User: The target is a TniQ family protein from Bacillaceae.

Target sequence: MINFLPQIYENELLYSVIARYQRMTGIVSKRALVEDLFGRIIKYYSSLFPQYIQSFVDNLPLGSKITVKELIQNHTMYSFYTAFLSEKKANTVYQHMAYGNKGAKINPKQLIGLGGSKVRFQNI

Starting nanobody, numbered sequentially along the chain: QVQLQESGGGLVQPGGSLRLSCAASGDLSNILFFGWYRQAPGHQRELVAVKTSSGKTEYTESVKGRFTISRDNARKMVYLQMNSLKPEDTAVYYCNARKFVGSDANPYLYDYWGQGTQVTVSS

Structure prediction before any mutation:
Amino acid sequence: MINFLPQIYENELLYSVIARYQRMTGIVSKRALVEDLFGRIIKYYSSLFPQYIQSFVDNLPLGSKITVKELIQNHTMYSFYTAFLSEKKANTVYQHMAYGNKGAKINPKQLIGLGGSKVRFQNI
Amino acid sequence: QVQLQESGGGLVQPGGSLRLSCAASGDLSNILFFGWYRQAPGHQRELVAVKTSSGKTEYTESVKGRFTISRDNARKMVYLQMNSLKPEDTAVYYCNARKFVGSDANPYLYDYWGQGTQVTVSS
């Protein structure tokens, strides 16, 4: 459990919050930073497509009111990336972002690395 | 539950303009985004434009620079301004709202759709 998290700004993406935390703590290693914030090792952590967000919330200071839904909805690119997906596929992506592969297995490169046309699946 | 009602479709000549309107009602809490989709005969429904709860907009490539999605939160309206219309824009246009339903512990995304409004672009 971490002792403190910087104030999350309106519309600020989670990677920005993590970068501010890194500057405040002086943690140099990305692996160590992620392990400190999430309370677990994340083998393939992506800054633009985070996973294990439930673990991040569970590792927040006592009395924190931030929820997994709020983070995914308002502080990630989830809405933008999943707009091109069916509701069923969007729910699968939500489960992966919340719980990693335990929630759902997805290929993050299909969402992030495909560029605009492939990220915006024409067959929703 | 969300109800969506489109209006503003019609017949227009190439190069013309139309403004589609979508009246939203019901429980508008926890909206992830509003969007406009279209479906031409023999084609799958495709995303045209989306406006997220954070205010970010995105458009399919074929309409960038010609179409603008906007919202009037006070009137609970979503608009699609369509300029420089082309015959390939001919389709039924659907307003969409995607929102979280269920509990905060077990949220689930659900899509709400209007009935559609026909846009026909022909000389």

Reply: Every structure described here, and every gain, loss or lack of change, is computed rather than measured.

User: What does L to S at position 32 of the binder do?

Reply: Predicted binding is about the same, so the starting design remains the baseline. In CDR1, L32 rests against target Q73, Y78 and S79. Serine trades that packing for a hydrogen bond to S79, which may compensate.

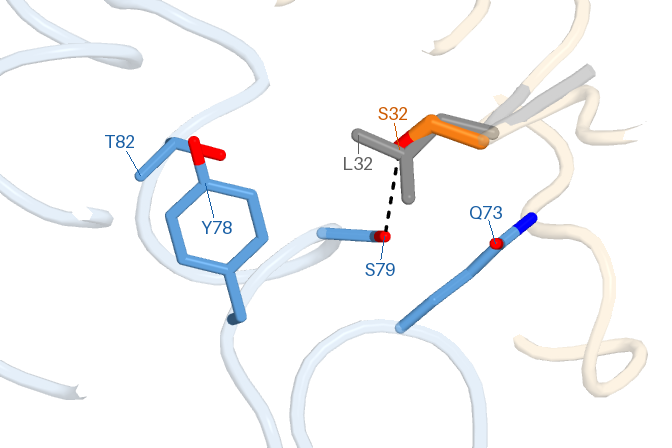
L to S at position 32, with the old side chain gray, the new one orange, and target Q73, Y78, S79 and T82 blue. Throughout, dashed lines are the polar contacts of just the one model drawn; only those that persist from model to model count as bonds in the text.

User: And S to N at position 53?

Reply: The modelled interface is no better or worse, and the baseline stays. This CDR2 serine only grazes target Q73 and N74. Asparagine also brushes S79, while binder I31 loses its backbone hydrogen bond to target Q73.

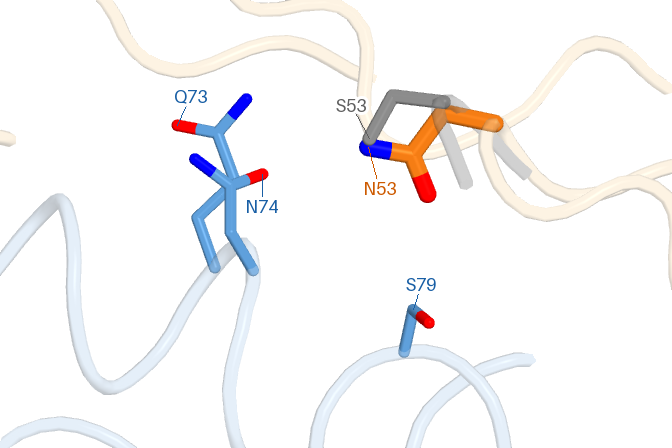
S to N at position 53, with target Q73, N74 and S79.

User: What about F to W at position 100?

Reply: The modelled interface improves, and this mutant becomes the baseline. In CDR3, F100 lies against target K69, Q73 and Y94. Tryptophan keeps K69 and Y94, reaches Y78 and hydrogen-bonds to Q73. Its larger ring and NH donor seem to outweigh losses elsewhere: the hydrogen bonds from binder N30 and I31, and the contact of binder L32 with target Y78.

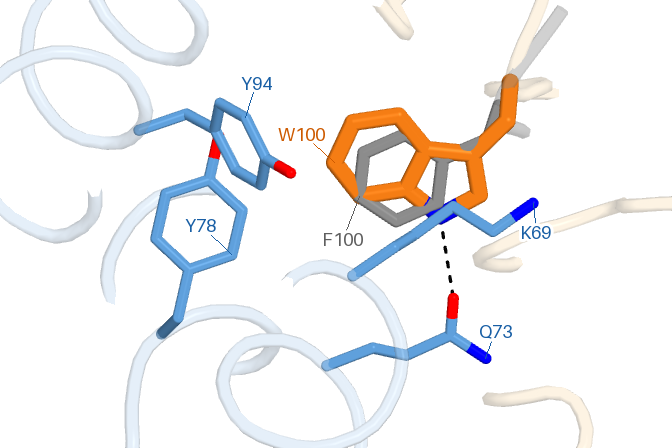
F to W at position 100, with target K69, Q73, Y78 and Y94.

User: How does P to L at position 107 fare?

Reply: It is predicted to weaken binding greatly, so proline stays. P107 in CDR3 sits against target K69 and Y94, whereas the mutant cannot be placed reliably. Proline's rigid ring may hold the loop in shape.

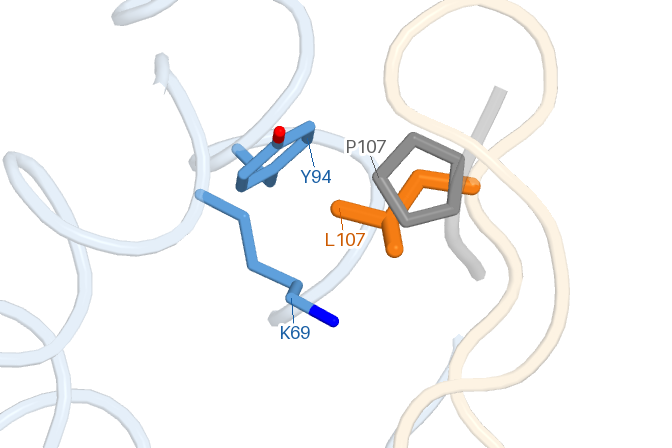
P to L at position 107, overlaid on the baseline pose, with target K69 and Y94.

User: What happens with T to F at position 52?

Reply: Predicted binding is stronger, and the edit joins the baseline. The CDR2 threonine only skims target S79 and F80, while phenylalanine settles against both. The larger side chain probably fills space beside this helix.

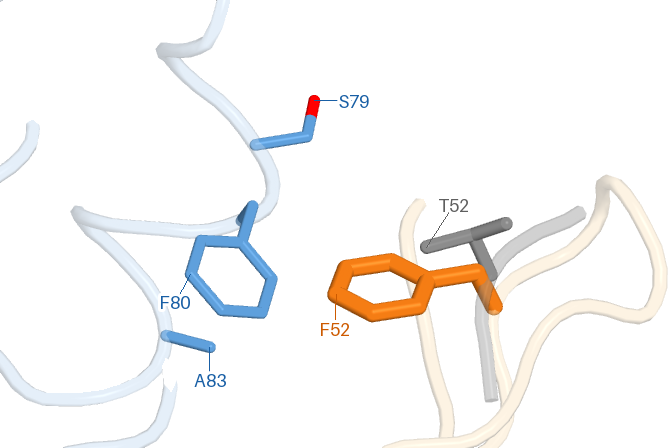
T to F at position 52, with target S79, F80 and A83.

User: And E to V at position 58?

Reply: This mutant is predicted to bind more tightly and becomes the baseline. E58 in CDR2 leans on target F80; valine instead meets F84 and F121. These aromatic rings plausibly suit a nonpolar neighbor better than a charged one.

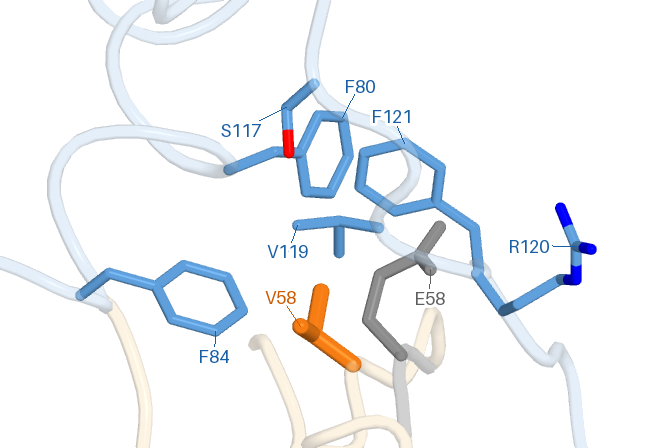
E to V at position 58, with target residues including F80, F84 and F121.

User: What does R to Y at position 98 do?

Reply: The modelled interface deteriorates sharply, and the edit is dropped. R98 in CDR3 hydrogen-bonds to the backbone of target T82 and L85. With tyrosine, no dependable binding arrangement emerges, perhaps because its hydroxyl cannot replace arginine's spread of donors.

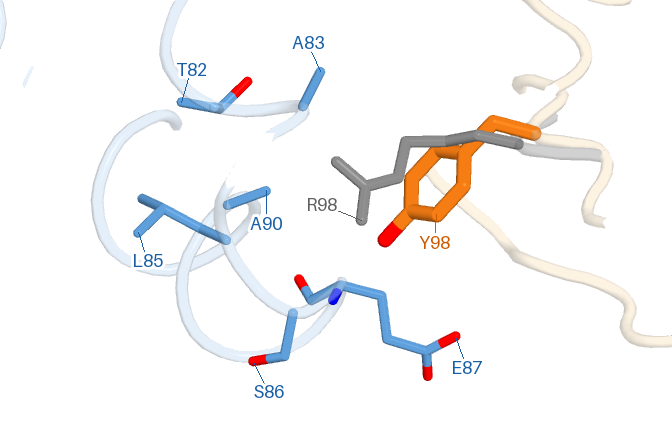
R to Y at position 98, overlaid on the baseline pose, with target residues including T82 and L85.

User: And R to V at position 98?

Reply: Predicted binding is far weaker, so arginine stays. Valine's short side chain cannot hydrogen-bond to the backbone of target T82 and L85, and the binder's placement is again uncertain.

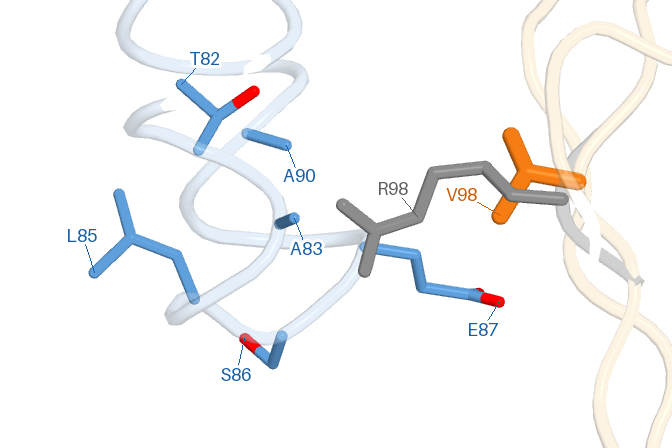
R to V at position 98, overlaid on the baseline pose, with target residues including T82 and L85.

User: What about F to Y at position 33?

Reply: Predicted binding holds steady, and the baseline keeps phenylalanine. Either ring at this CDR1 position rests on target A83, so the hydroxyl appears to add little.

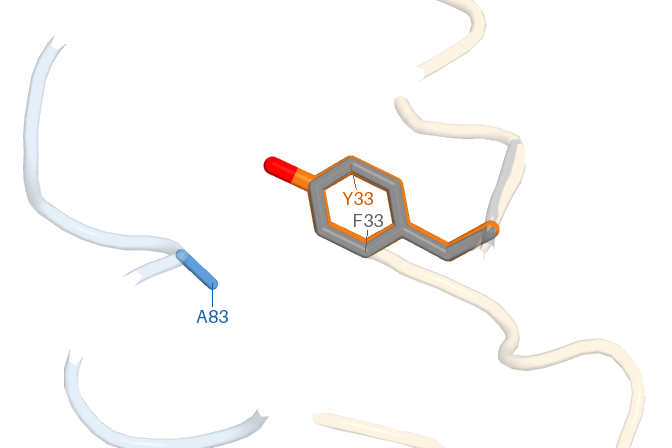
F to Y at position 33, with target A83.

User: How does V to L at position 50 fare?

Reply: The mutant is predicted to bind more weakly and is set aside. Either residue at this CDR2 position makes only faint contact with target A83, but binder framework residue L47 loses its packing there. The extra bulk may disturb that neighbor.

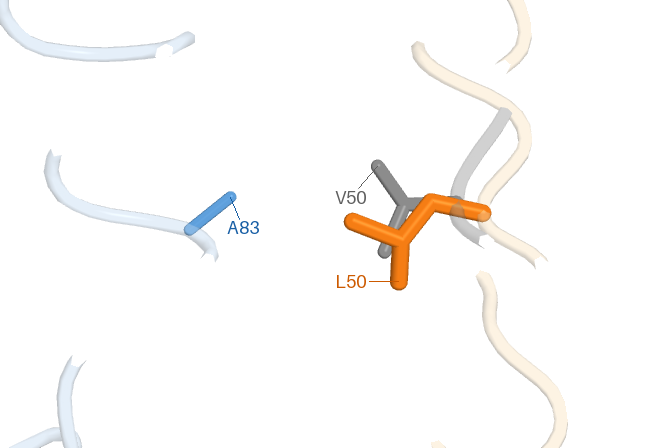
V to L at position 50, with target A83.

User: And Y to F at position 110?

Reply: The modelled interface is essentially unchanged, so tyrosine stays. This CDR3 residue just brushes target E87, with or without its hydroxyl.

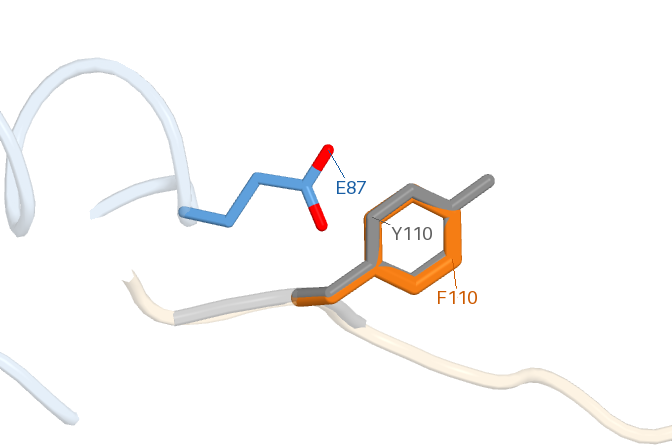
Y to F at position 110, with target E87.

User: What about Y to K at position 110?

Reply: The predicted effect is neutral, and the baseline stands. Lysine could in principle pair with target E87, but it only grazes it, as tyrosine does.

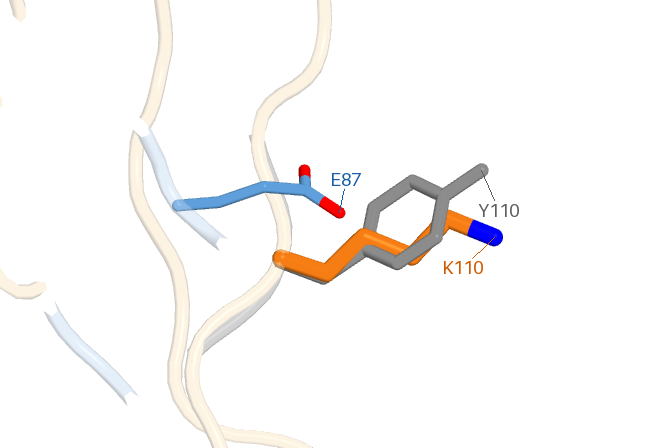
Y to K at position 110, with target E87.

User: What happens with R to F at position 98?

Reply: It is predicted to weaken binding severely and is not kept. The binder adopts a different pose, in which F98 has no consistent target contact. Like tyrosine and valine, phenylalanine lacks arginine's guanidinium group, suggesting that its bonds to the backbone of target T82 and L85 anchor the binder.

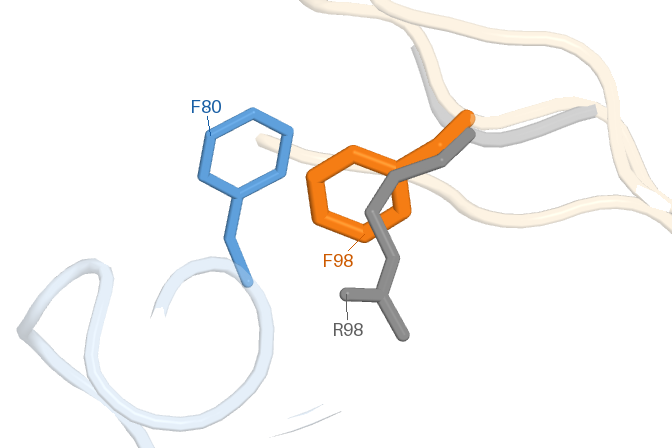
R to F at position 98, with the baseline binder overlaid on the mutant's pose, beside target F80.

User: And L to K at position 109?

Reply: Predicted binding is much weaker, so leucine stays. L109 in CDR3 lies against target Y78 and makes a backbone hydrogen bond to N91. Lysine keeps both, adding hydrogen bonds to Y78 and N91 and packing against A90 and N91. Binder F52 and E61 gain contacts with target A83 and R120 respectively, while binder L47 loses A83. These contacts don't explain the result, though partly burying a charge could be costly.

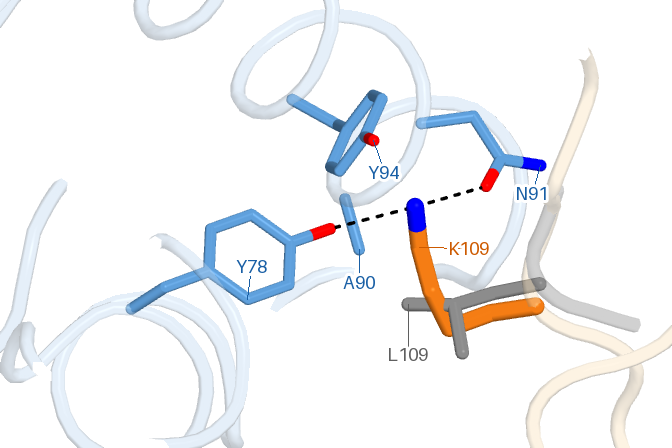
L to K at position 109, with target Y78, A90, N91 and Y94.

User: What does N to D at position 30 do?

Reply: Predicted binding stays level, and the edit is not carried forward. N30 in CDR1 hardly reaches target K69, whereas aspartate forms a salt bridge with it. The cost of taking water away from the charges may offset their attraction.

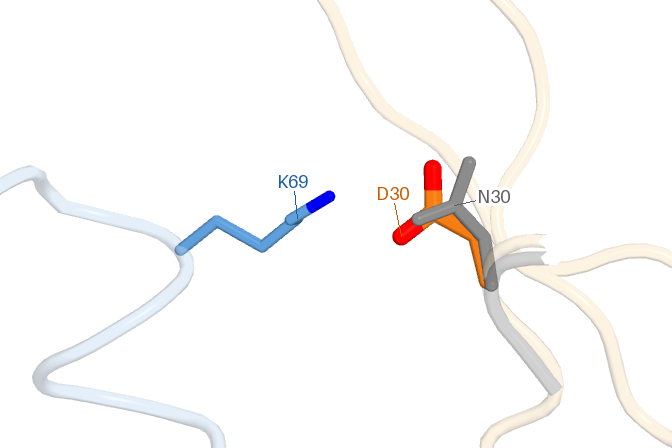
N to D at position 30, with target K69.

User: How about T to E at position 57?

Reply: It makes little difference to the modelled interface, so threonine stays. T57 in CDR2 lightly touches target Q122 and N123, and glutamate merely skims Q122.

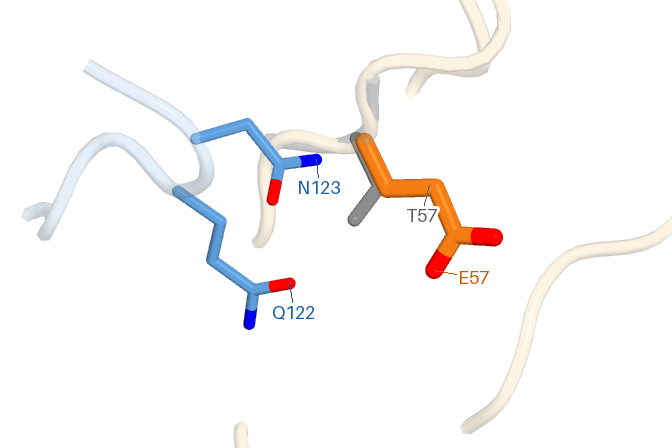
T to E at position 57, with target Q122 and N123.

User: And D to M at position 111?

Reply: The modelled interface deteriorates greatly, and the baseline keeps aspartate. D111 in CDR3 sits against target E87 and makes a backbone hydrogen bond to it, despite their like charges. Methionine removes the repulsion but retains only a glancing contact. The lost bond and packing probably matter more than the new contacts of binder V58 with target V119 and binder E61 with target R120.

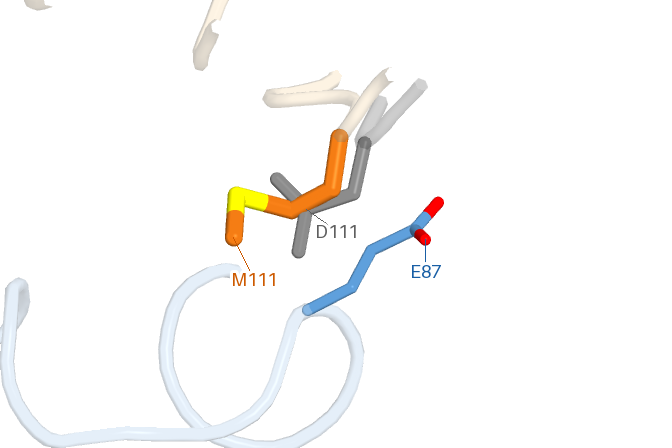
D to M at position 111, with target E87.

User: What about W to Y at position 100?

Reply: This mutant is predicted to bind far more weakly, so tryptophan stays. Tyrosine still meets target K69 and Q73 but loses Y78, Y94 and the hydrogen bond to Q73. A salt bridge gained between binder D104 and target K69 does not make up for it. Of the three rings tried, only tryptophan spans both target tyrosines and hydrogen-bonds to Q73, which may explain its advantage.

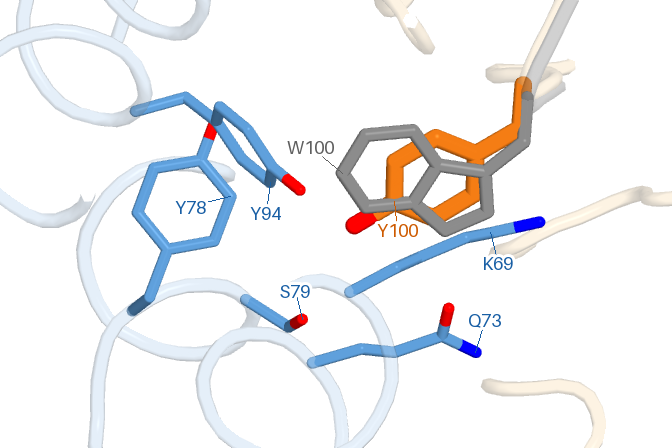
W to Y at position 100, with target K69, Q73, Y78, S79 and Y94.

User: Which design is best overall?

Reply: The best combines F to W at position 100, T to F at position 52 and E to V at position 58. Its predicted binding is far stronger than the starting design's, and its interface is modelled with confidence.

Final sequence: QVQLQESGGGLVQPGGSLRLSCAASGDLSNILFFGWYRQAPGHQRELVAVKFSSGKTVYTESVKGRFTISRDNARKMVYLQMNSLKPEDTAVYYCNARKWVGSDANPYLYDYWGQGTQVTVSS

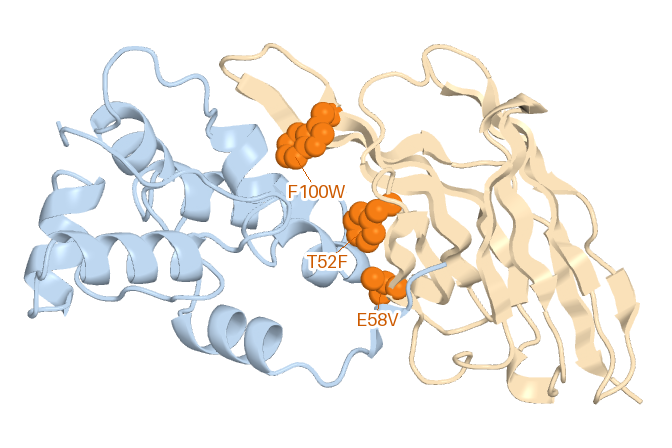
The whole final complex, with the target pale blue, the binder pale orange and the side chains that differ from the start as orange spheres.

User: What does this target want from a binder?

Reply: The predictions favor nonpolar packing around a polar anchor. In CDR3, that means arginine at 98 to bond with the backbone of target T82 and L85, and tryptophan at 100 to cover target K69, Q73, Y78 and Y94. They also favor keeping proline at 107 against target K69 and Y94, leucine at 109 against Y78, and aspartate at 111 beside E87, although each is compared with just one alternative. In CDR2, they favor an aromatic ring at 52 against target S79 and F80, and a small nonpolar side chain at 58 against target F84 and F121.

The edits tried at binder positions 30, 32, 33, 53, 57 and 110 leave predicted binding about the same, even when they add a hydrogen bond or salt bridge. The predictions argue against replacing R98 or P107, and against tyrosine at 100, lysine at 109, methionine at 111 and the bulkier leucine at 50.